# Walking Along a Three-Helix Binder for CheW

The target was the chemotaxis protein CheW from a Rhodanobacteraceae bacterium, a family of adaptors that link chemoreceptors to the kinase CheA. Every structure and every effect described here was computed from modelled interfaces; nothing was tested at the bench.

Target sequence: MSAVEALPREIRGVMLPVTGGRVLVPNTTMAEVITYARPAPVEGAPAWLLGRLGWRGWGLPVLAFSVLSGVTAAESTENARVAILKALGGHARLPYLGVLTQGFPRLTLIAEDTLLADDAAEGDTPVGVRERVRVHADPAWIPDLAAVERMVLDALPAVA

Starting binder: NARFAILFFRVRAILDADDPDDETYDEAIEELEEFIENLDDEDGDKKAFEDAQRLLERVKRRRR

Co-folded model of the target and the binder:
Amino acid sequence: MSAVEALPREIRGVMLPVTGGRVLVPNTTMAEVITYARPAPVEGAPAWLLGRLGWRGWGLPVLAFSVLSGVTAAESTENARVAILKALGGHARLPYLGVLTQGFPRLTLIAEDTLLADDAAEGDTPVGVRERVRVHADPAWIPDLAAVERMVLDALPAVA
Amino acid sequence: NARFAILFFRVRAILDADDPDDETYDEAIEELEEFIENLDDEDGDKKAFEDAQRLLERVKRRRR
Repeated sequence: MSAVEALPREIRGVMLPVTGGRVLVPNTTMAEVITYARPAPVEGAPAWLLGRLGWRGWGLPVLAFSVLSGVTAAESTENARVAILKALGGHARLPYLGVLTQGFPRLTLIAEDTLLADDAAEGDTPVGVRERVRVHADPAWIPDLAAVERMVLDALPAVA
Repeated sequence: NARFAILFFRVRAILDADDPDDETYDEAIEELEEFIENLDDEDGDKKAFEDAQRLLERVKRRRR
């Protein structure tokens, strides 16, 4: 039996373009990409929680990752998409979340020799980012999705 | 460390896939357990240790 054959050495990832960077997730984490439409605002929400958007019969929270992470004060919605991601946290209130993207996500191949730590990165890691990396020399952020999910849950109001 | 990043990415890909088989989960568990056992006690390894344990618990929970 070969354990190497059962767990793939190469993984398909997607680069989600955001203001100031790229968010890297596995392709299987992304459920769908849709055209941006203005979400319904959430009362009292922080600036990075753009609102709720109808998707497959429920209200999808849509966030601006670069605002959440403190990289920018706002992201453009012109020509934007929403990358719908599967939540890891297992919270019944948050099975999916949407990430505003600056254009269509791009596929990339991730392997041990192509995914490297970003040695050029300086300073503290931005909020919501687990690790800054390079994929084939392109800088990207691996998000701390567990932390992001918690921030979204905390920002969603109780039923009024 | 890039080695943890690729392991984390691989395990997350499995957790988010539709219907991975039990053998795939078992291999992810073995890789995570091996990674945890081989970690040094340096300060940088503490976060990797905690993150790997969190992933390991999620894989075990999703397995059944």

## How the starting design sat

The binder was a small bundle of three helices, and helix 1 did most of the touching. Its F9 sat among the target's L24, V25, P26, I110 and I142, a thoroughly greasy patch. Nearby, binder I6 rested on the target's A111, E112 and L115, and F8 on I142. Further along, R12 and D16 reached the target's K86 region. Helix 2 offered E27 and E31 to the target's A6 and L7, while helix 3 added D51, paired with the target's R130, and R58, near L88 and G89. The site was therefore a hydrophobic center with charged residues around it.

## Helix 2 beside the target's N-terminal loop

The first mutant carried one swap, E27Q. E27 lay on helix 2 against the target's A6. Predicted affinity was retained from the incumbent, so E27 stayed. Q27 kept A6 and added L7, and binder R10 gained a side-chain hydrogen bond to the backbone of L7. Glutamine is about the same size as glutamate but uncharged, and the charge probably mattered little here.

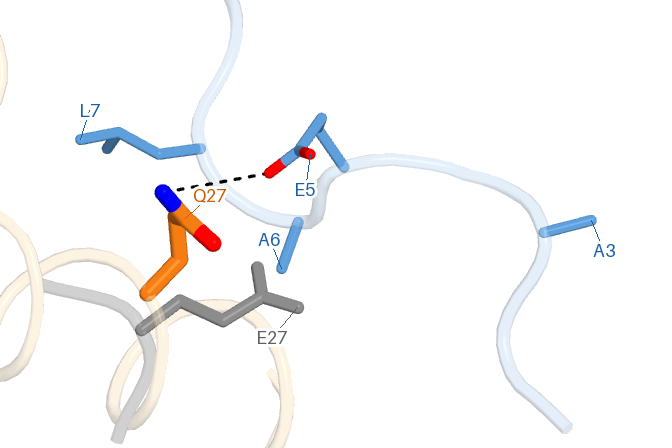
Close-up of E27Q, with the old side chain gray, the new one orange and the target's A3, E5, A6 and L7 blue. Here and below, any dashes link polar atoms that lie close in one sampled model; the description keeps to bonds found in a majority of the models.

## The opening turns of helix 1

The next mutant combined R3S, I6W and R10K. R3 had no lasting contact, I6 covered the target's A111, E112 and L115, and R10 touched L7 and I11 while hydrogen-bonding to the backbone of P8. The predicted effect on affinity was beneficial, and all three swaps were carried forward. W6 kept I6's contacts and spread onto the target's R9, I11 and I110. K10 held L7 and I11 but lost the bond to P8, and S3 only grazed E131. Tryptophan's larger nonpolar surface may have helped, though the three swaps were not separated.

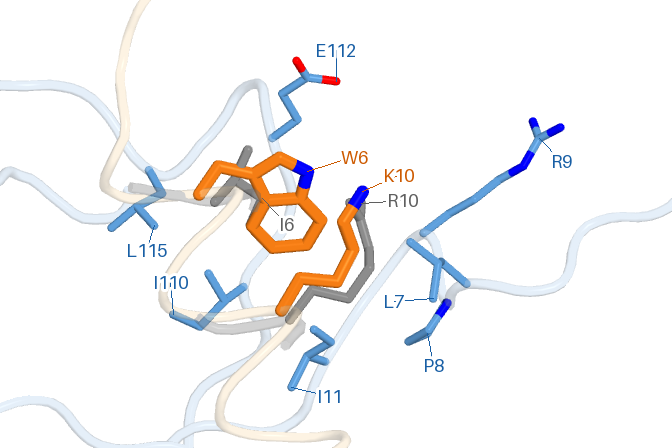
Close-up of I6W and R10K beside the target's L7, P8, R9, I11, I110, E112 and L115.

## The far end of helix 1

D16G came next, alone. D16 touched the target's T28, T29 and K86, with a side-chain hydrogen bond to T29 and a backbone one to K86. As a result of the swap, predicted affinity increased, and G16 joined the incumbent. Only the backbone bond to K86 survived at this position, but binder D18 now formed a salt bridge with K86, and A17 settled on T28. D18 may have made up for the lost acid; the contacts alone do not settle why the exchange paid.

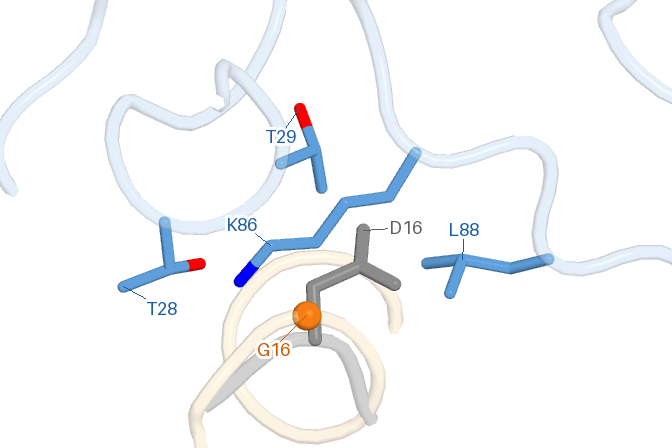
Close-up of D16G near the target's T28, T29, K86 and L88.

The following mutant paired A2L with A13I. A2 had no lasting contact, while A13 lay against the target's I11 and P26 and made a backbone hydrogen bond to T28. Predicted affinity stood far below that of the incumbent, which was kept. The model did not settle on a trustworthy placement, so the new contacts could not be read. Isoleucine's extra bulk at position 13 is one possible cause, but A2L was present too.

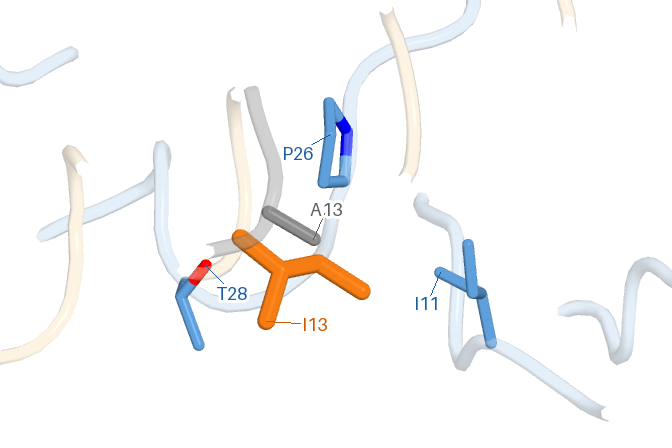
Close-up of A13I at the target's I11, P26 and T28.

## Helix 2 and the loop leading into it

Another mutant brought A17S, T24F and A28W. A17 sat on the target's T28, whereas T24 and A28 merely brushed L7. This variant was predicted to bind the target much worse, and none of its swaps was kept. F24 and W28 both reached the target's P8, and W28 also I11, but S17 had only a faint touch on T28, K10 let go of L7 and E27 of A6. The added aromatic contacts do not explain so large a drop; crowding is only a guess.

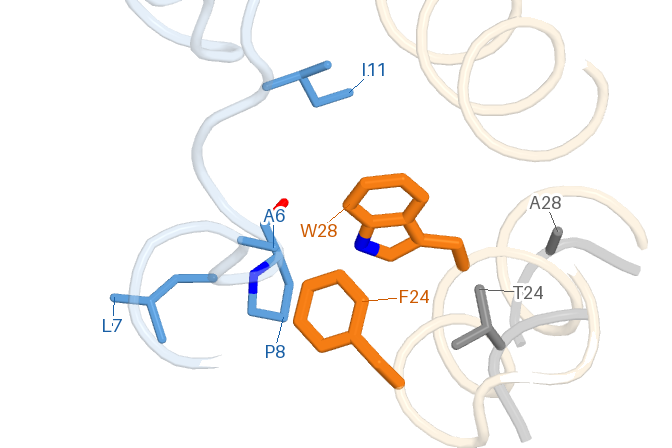
Close-up of T24F and A28W against the target's A6, L7, P8 and I11.

E27Q then returned with A2P and K10V. A2 was still free of the target, K10 lay on L7 and I11, and E27 on A6 and L7. Affinity was predicted to match the incumbent's, which stood unchanged. V10 kept L7 but not I11, P2 touched nothing, and Q27 moved to E5 and L7, with a side-chain hydrogen bond to the backbone of E5. Losing lysine's charge probably cost little in this company.

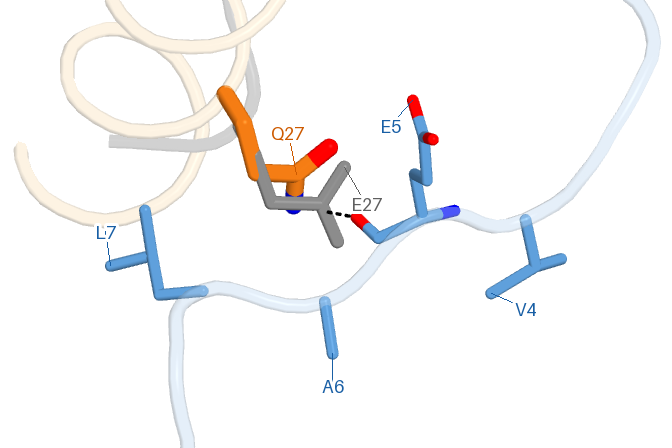
Close-up of E27Q, from the mutant that also held A2P and K10V, with the target's V4, E5, A6 and L7.

E27Q next appeared with R54A. E27 touched the target's A6 and L7, and R54, on helix 3, just grazed A146. No effect on affinity was expected, and neither swap was adopted. Both new side chains ended without lasting contacts. For R54 there had been little to lose; for E27, the contacts with A6 and L7 seemed dispensable.

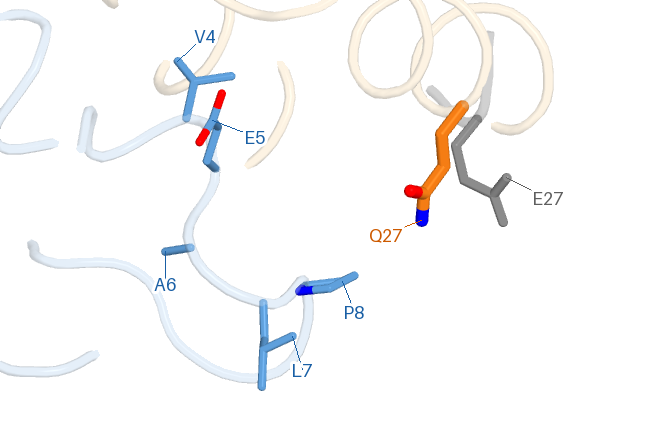
Close-up of E27Q, from the mutant that also held R54A, with the target's V4, E5, A6, L7 and P8.

E27Q was also placed alone on this same incumbent, where E27 lay on the target's A6 and L7. Predicted affinity held, and E27 remained. Q27 rested on the same two residues, which again suggests that the charge was unimportant.

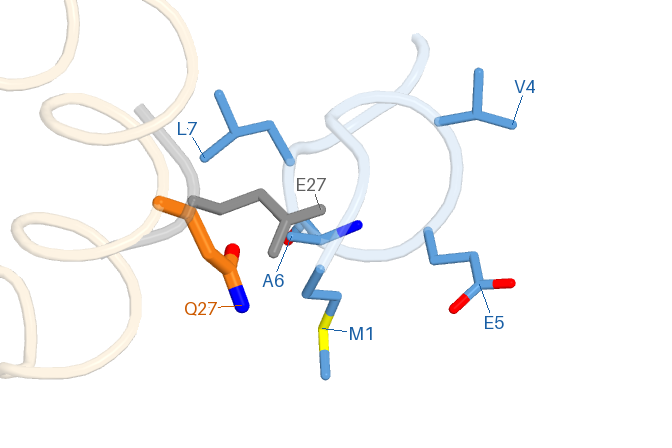
Close-up of E27Q as a lone swap, with the target's M1, V4, E5, A6 and L7.

## From the end of helix 1 back to its center

The next mutant joined L15F, A17P and A28N. L15 brushed the target's L88, A17 rested on T28, and A28 skimmed L7. Predicted affinity stood far below the incumbent's, and all three swaps were dropped. The modelled placement was too uncertain to show what replaced the old contacts, so the fall cannot be assigned to any one of them.

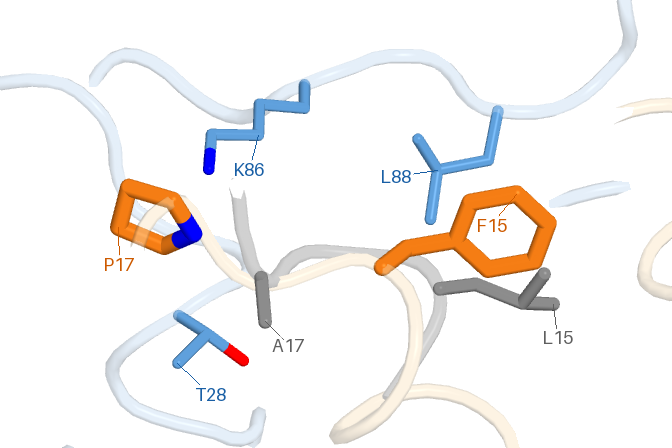
Close-up of L15F and A17P near the target's T28, K86 and L88.

R12D followed, together with E27Q. Binder R12 lay on the target's L145, and E27 on A6 and L7. The variant was predicted to bind the target better, and both swaps entered the incumbent. D12 formed a salt bridge with the target's R130 and touched P26 and L88, while Q27 kept L7. Since E27Q alone had made no difference on this same background, the gain points to R12D, probably because an acid suits R130 where an arginine would not.

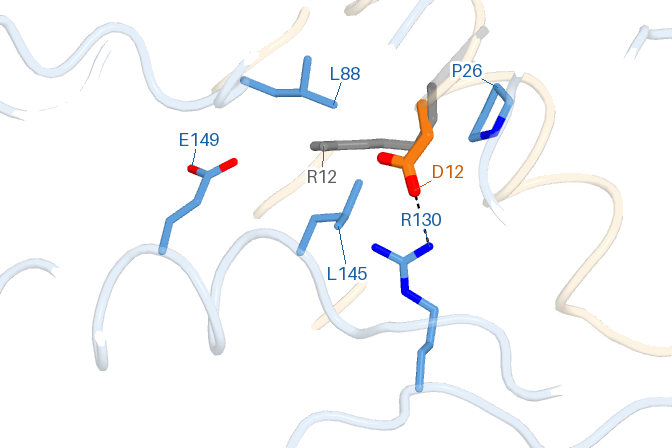
Close-up of R12D among the target's P26, L88, R130, L145 and E149.

F8L and L15S were then tried together. F8 lay on the target's R130 and L15 on L88. Predicted affinity was sharply diminished versus the incumbent, which kept F8 and L15. L8 and S15 still met the same partners, but S3 lost A117, A5 lost its backbone hydrogen bond to E131, and R58 lost A146. Less nonpolar surface may have hurt, though the pair was not split.

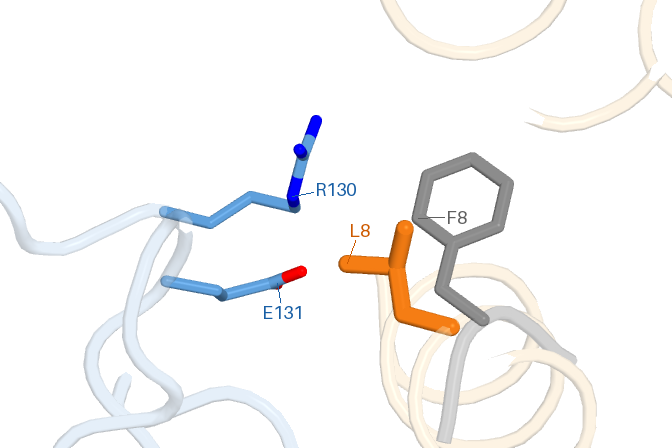
Close-up of F8L near the target's R130 and E131.

I14L was a single swap, replacing an isoleucine that rested on the target's L7. No effect on affinity was expected, and I14 stayed. L14 lost its lasting hold on L7, as did E31, while the side chain of Q27 gained hydrogen bonds to the backbones of A6 and L7. The two residues are alike in size and greasiness, which fits the even result.

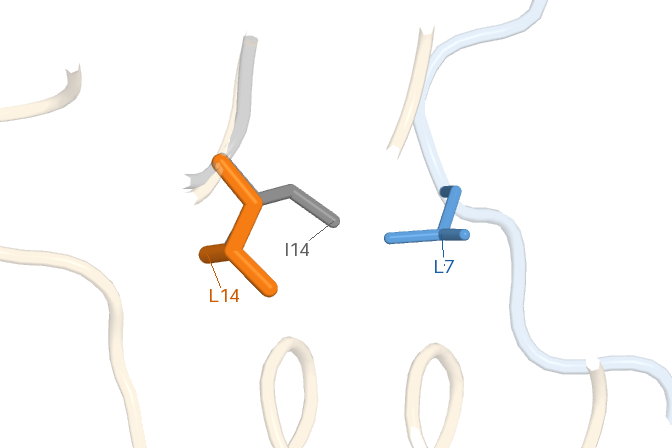
Close-up of I14L beside the target's L7.

F9Y tested the greasy center directly. F9 touched the target's I11, L24, V25, P26, I110, L115 and I142. As a result of the swap, affinity was predicted to decrease, and F9 stayed. Y9 gained side-chain hydrogen bonds to the backbones of the target's I11, R12 and G13 but lost V25 and I142; elsewhere, D12 lost L88 and A17 lost T28. A polar hydroxyl was probably a poor guest in so nonpolar a pocket.

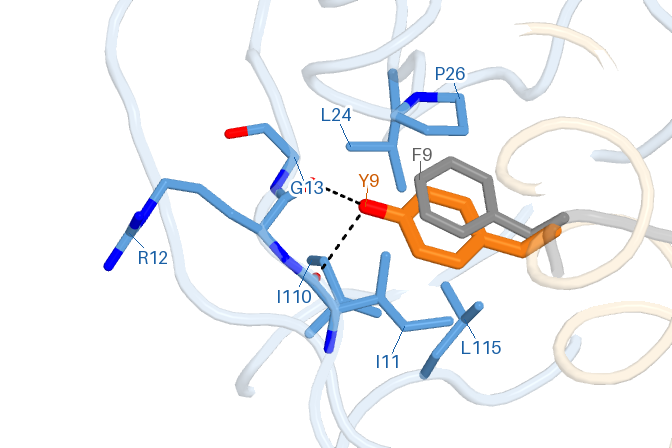
Close-up of F9Y with the target's I11, R12, G13, L24, P26, I110 and L115.

The next mutant held A13L, L55W and R58L. A13 sat on the target's I11 and P26 with its backbone bonded to T28, L55 grazed R130, and R58 lay on A146 and formed a salt bridge with E149. Predicted affinity stood far below the incumbent's, and none of the three was kept. L13 added T28 and W55 settled on R130, but L58 gave up the salt bridge for contact with G89. Losing that charge pair may have contributed, though the swaps came together.

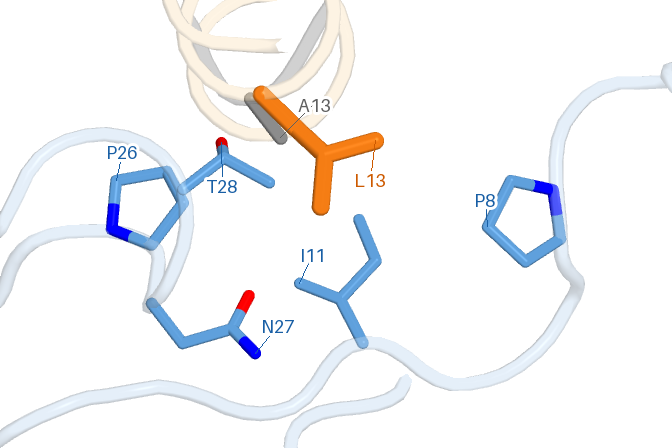
Close-up of A13L near the target's P8, I11, P26, N27 and T28.

## The charged edge and the outer turns

F4R arrived with E50R. F4 barely met the target's E131, and E50, on helix 3, had no contact. The variant was predicted to bind the target better, and both swaps were carried forward. R4 formed a salt bridge with E131 and A2 reached L116, although S3 lost A117, A5 its backbone bond to E131, and D12 its touch on L88. R50 still met nothing, so the opposite charges of R4 and E131 are the likelier source of the gain.

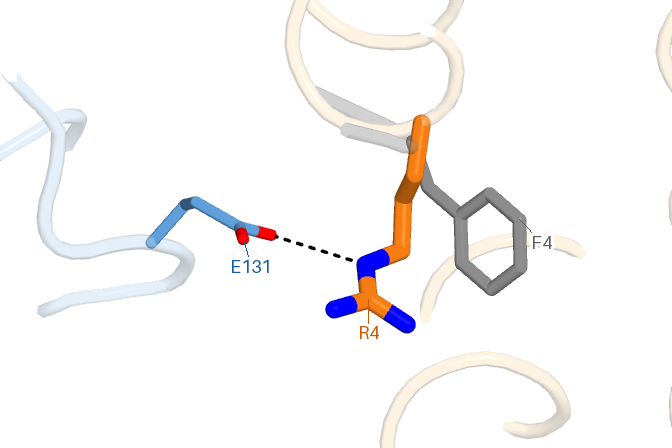
Close-up of F4R facing the target's E131.

A2P was then tried alone, replacing the alanine that now rested on the target's L116. Predicted affinity was retained from the incumbent, and A2 stayed. P2 had no lasting contact, and Q27 lost A6. The touch on L116 was evidently worth little in the model.

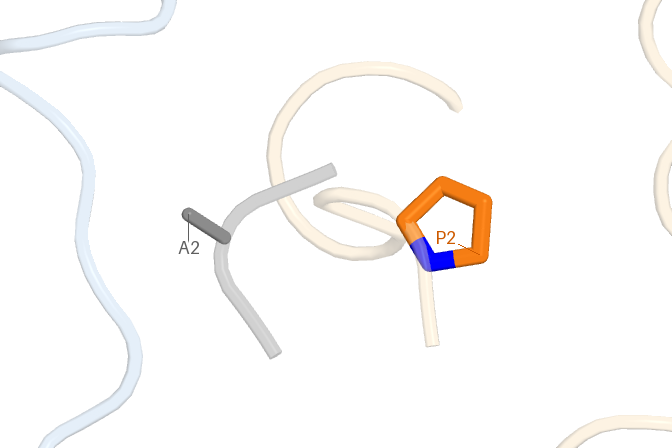
Close-up of A2P, with the old binder laid onto the new pose and no target residue close enough to be drawn.

D43G altered a helix 3 residue that did not touch the target. No effect on affinity was expected, and D43 remained. G43 had no contact either, which fits a position away from the interface.

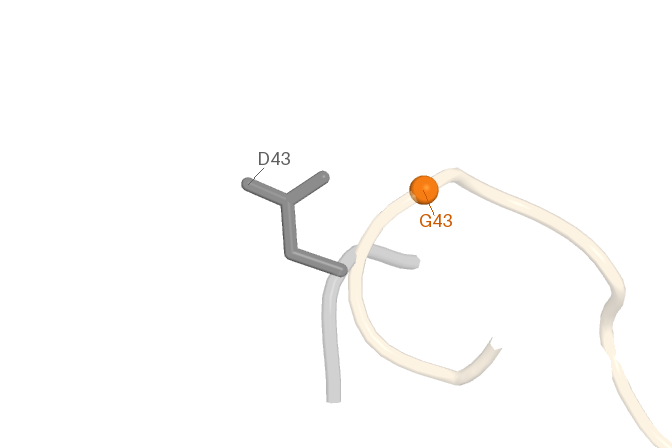
Close-up of D43G, where no target residue is close enough to be drawn.

The next mutant combined A5I, K10V and R54T. A5 lay on the target's L115 and E131, K10 on L7 and I11, and R54 now formed a salt bridge with D144. As a result of the swaps, predicted affinity increased, and all three were kept. I5 held its old partners and added A117 and V133, V10 moved to P8, and T54 only skimmed A146. S3 gained a backbone hydrogen bond to E112, and the side chain of W6 one to the backbone of P8. Isoleucine's larger greasy surface may have outweighed the lost salt bridge, but no variant separated the three.

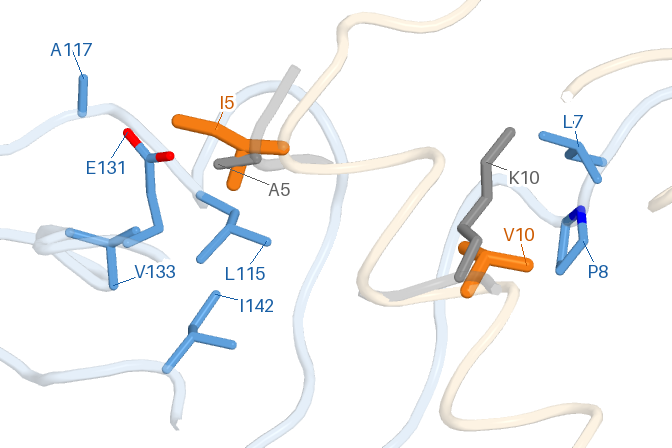
Close-up of A5I and K10V with the target's L7, P8, L115, A117, E131, V133 and I142.

## The assembled interface

That mutant was the best of all, and its predicted affinity was far above that of the starting design. It differed from the start by R3S, F4R, A5I, I6W, R10V, R12D, D16G, E27Q, E50R and R54T.

Final binder: NASRIWLFFVVDAILGADDPDDETYDQAIEELEEFIENLDDEDGDKKAFRDAQTLLERVKRRRR

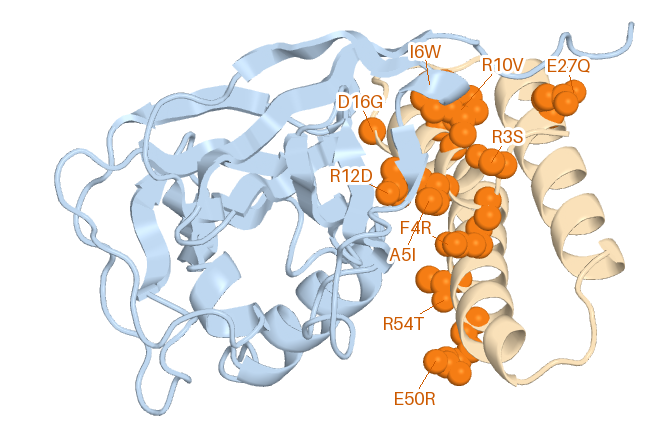
The whole final complex, with the target pale blue, the binder pale orange and the side chains that differ from the start shown as orange spheres.

## What this target wants from a binder

The predictions favored a helix 1 with a greasy face and well-placed charges. Position 9 wanted phenylalanine, buried among the target's I11, L24, V25, P26, I110, L115 and I142; even tyrosine was expected to weaken binding. Tryptophan at 6 and isoleucine at 5 broadened the nonpolar contact, though each arrived in company, so their separate worth is unproven.

Charge had to match its neighbor. An acid at 12 suited the target's R130, and arginine at 4 probably suited E131. Arginine at 58 paired with E149, and its loss coincided with a large predicted drop, alongside other swaps. Glycine at 16 was favored over aspartate, with D18 left to meet K86.

Position 13 was best left as a small alanine: isoleucine and leucine there both appeared in much weaker mutants, never alone. Changes at 8, 15, 17 and 28 also deserve caution, again because they were tried only in groups. By contrast, positions 2, 14, 27 and 43 tolerated the single swaps tried, making them poor places to look for gains but possible places to adjust other properties.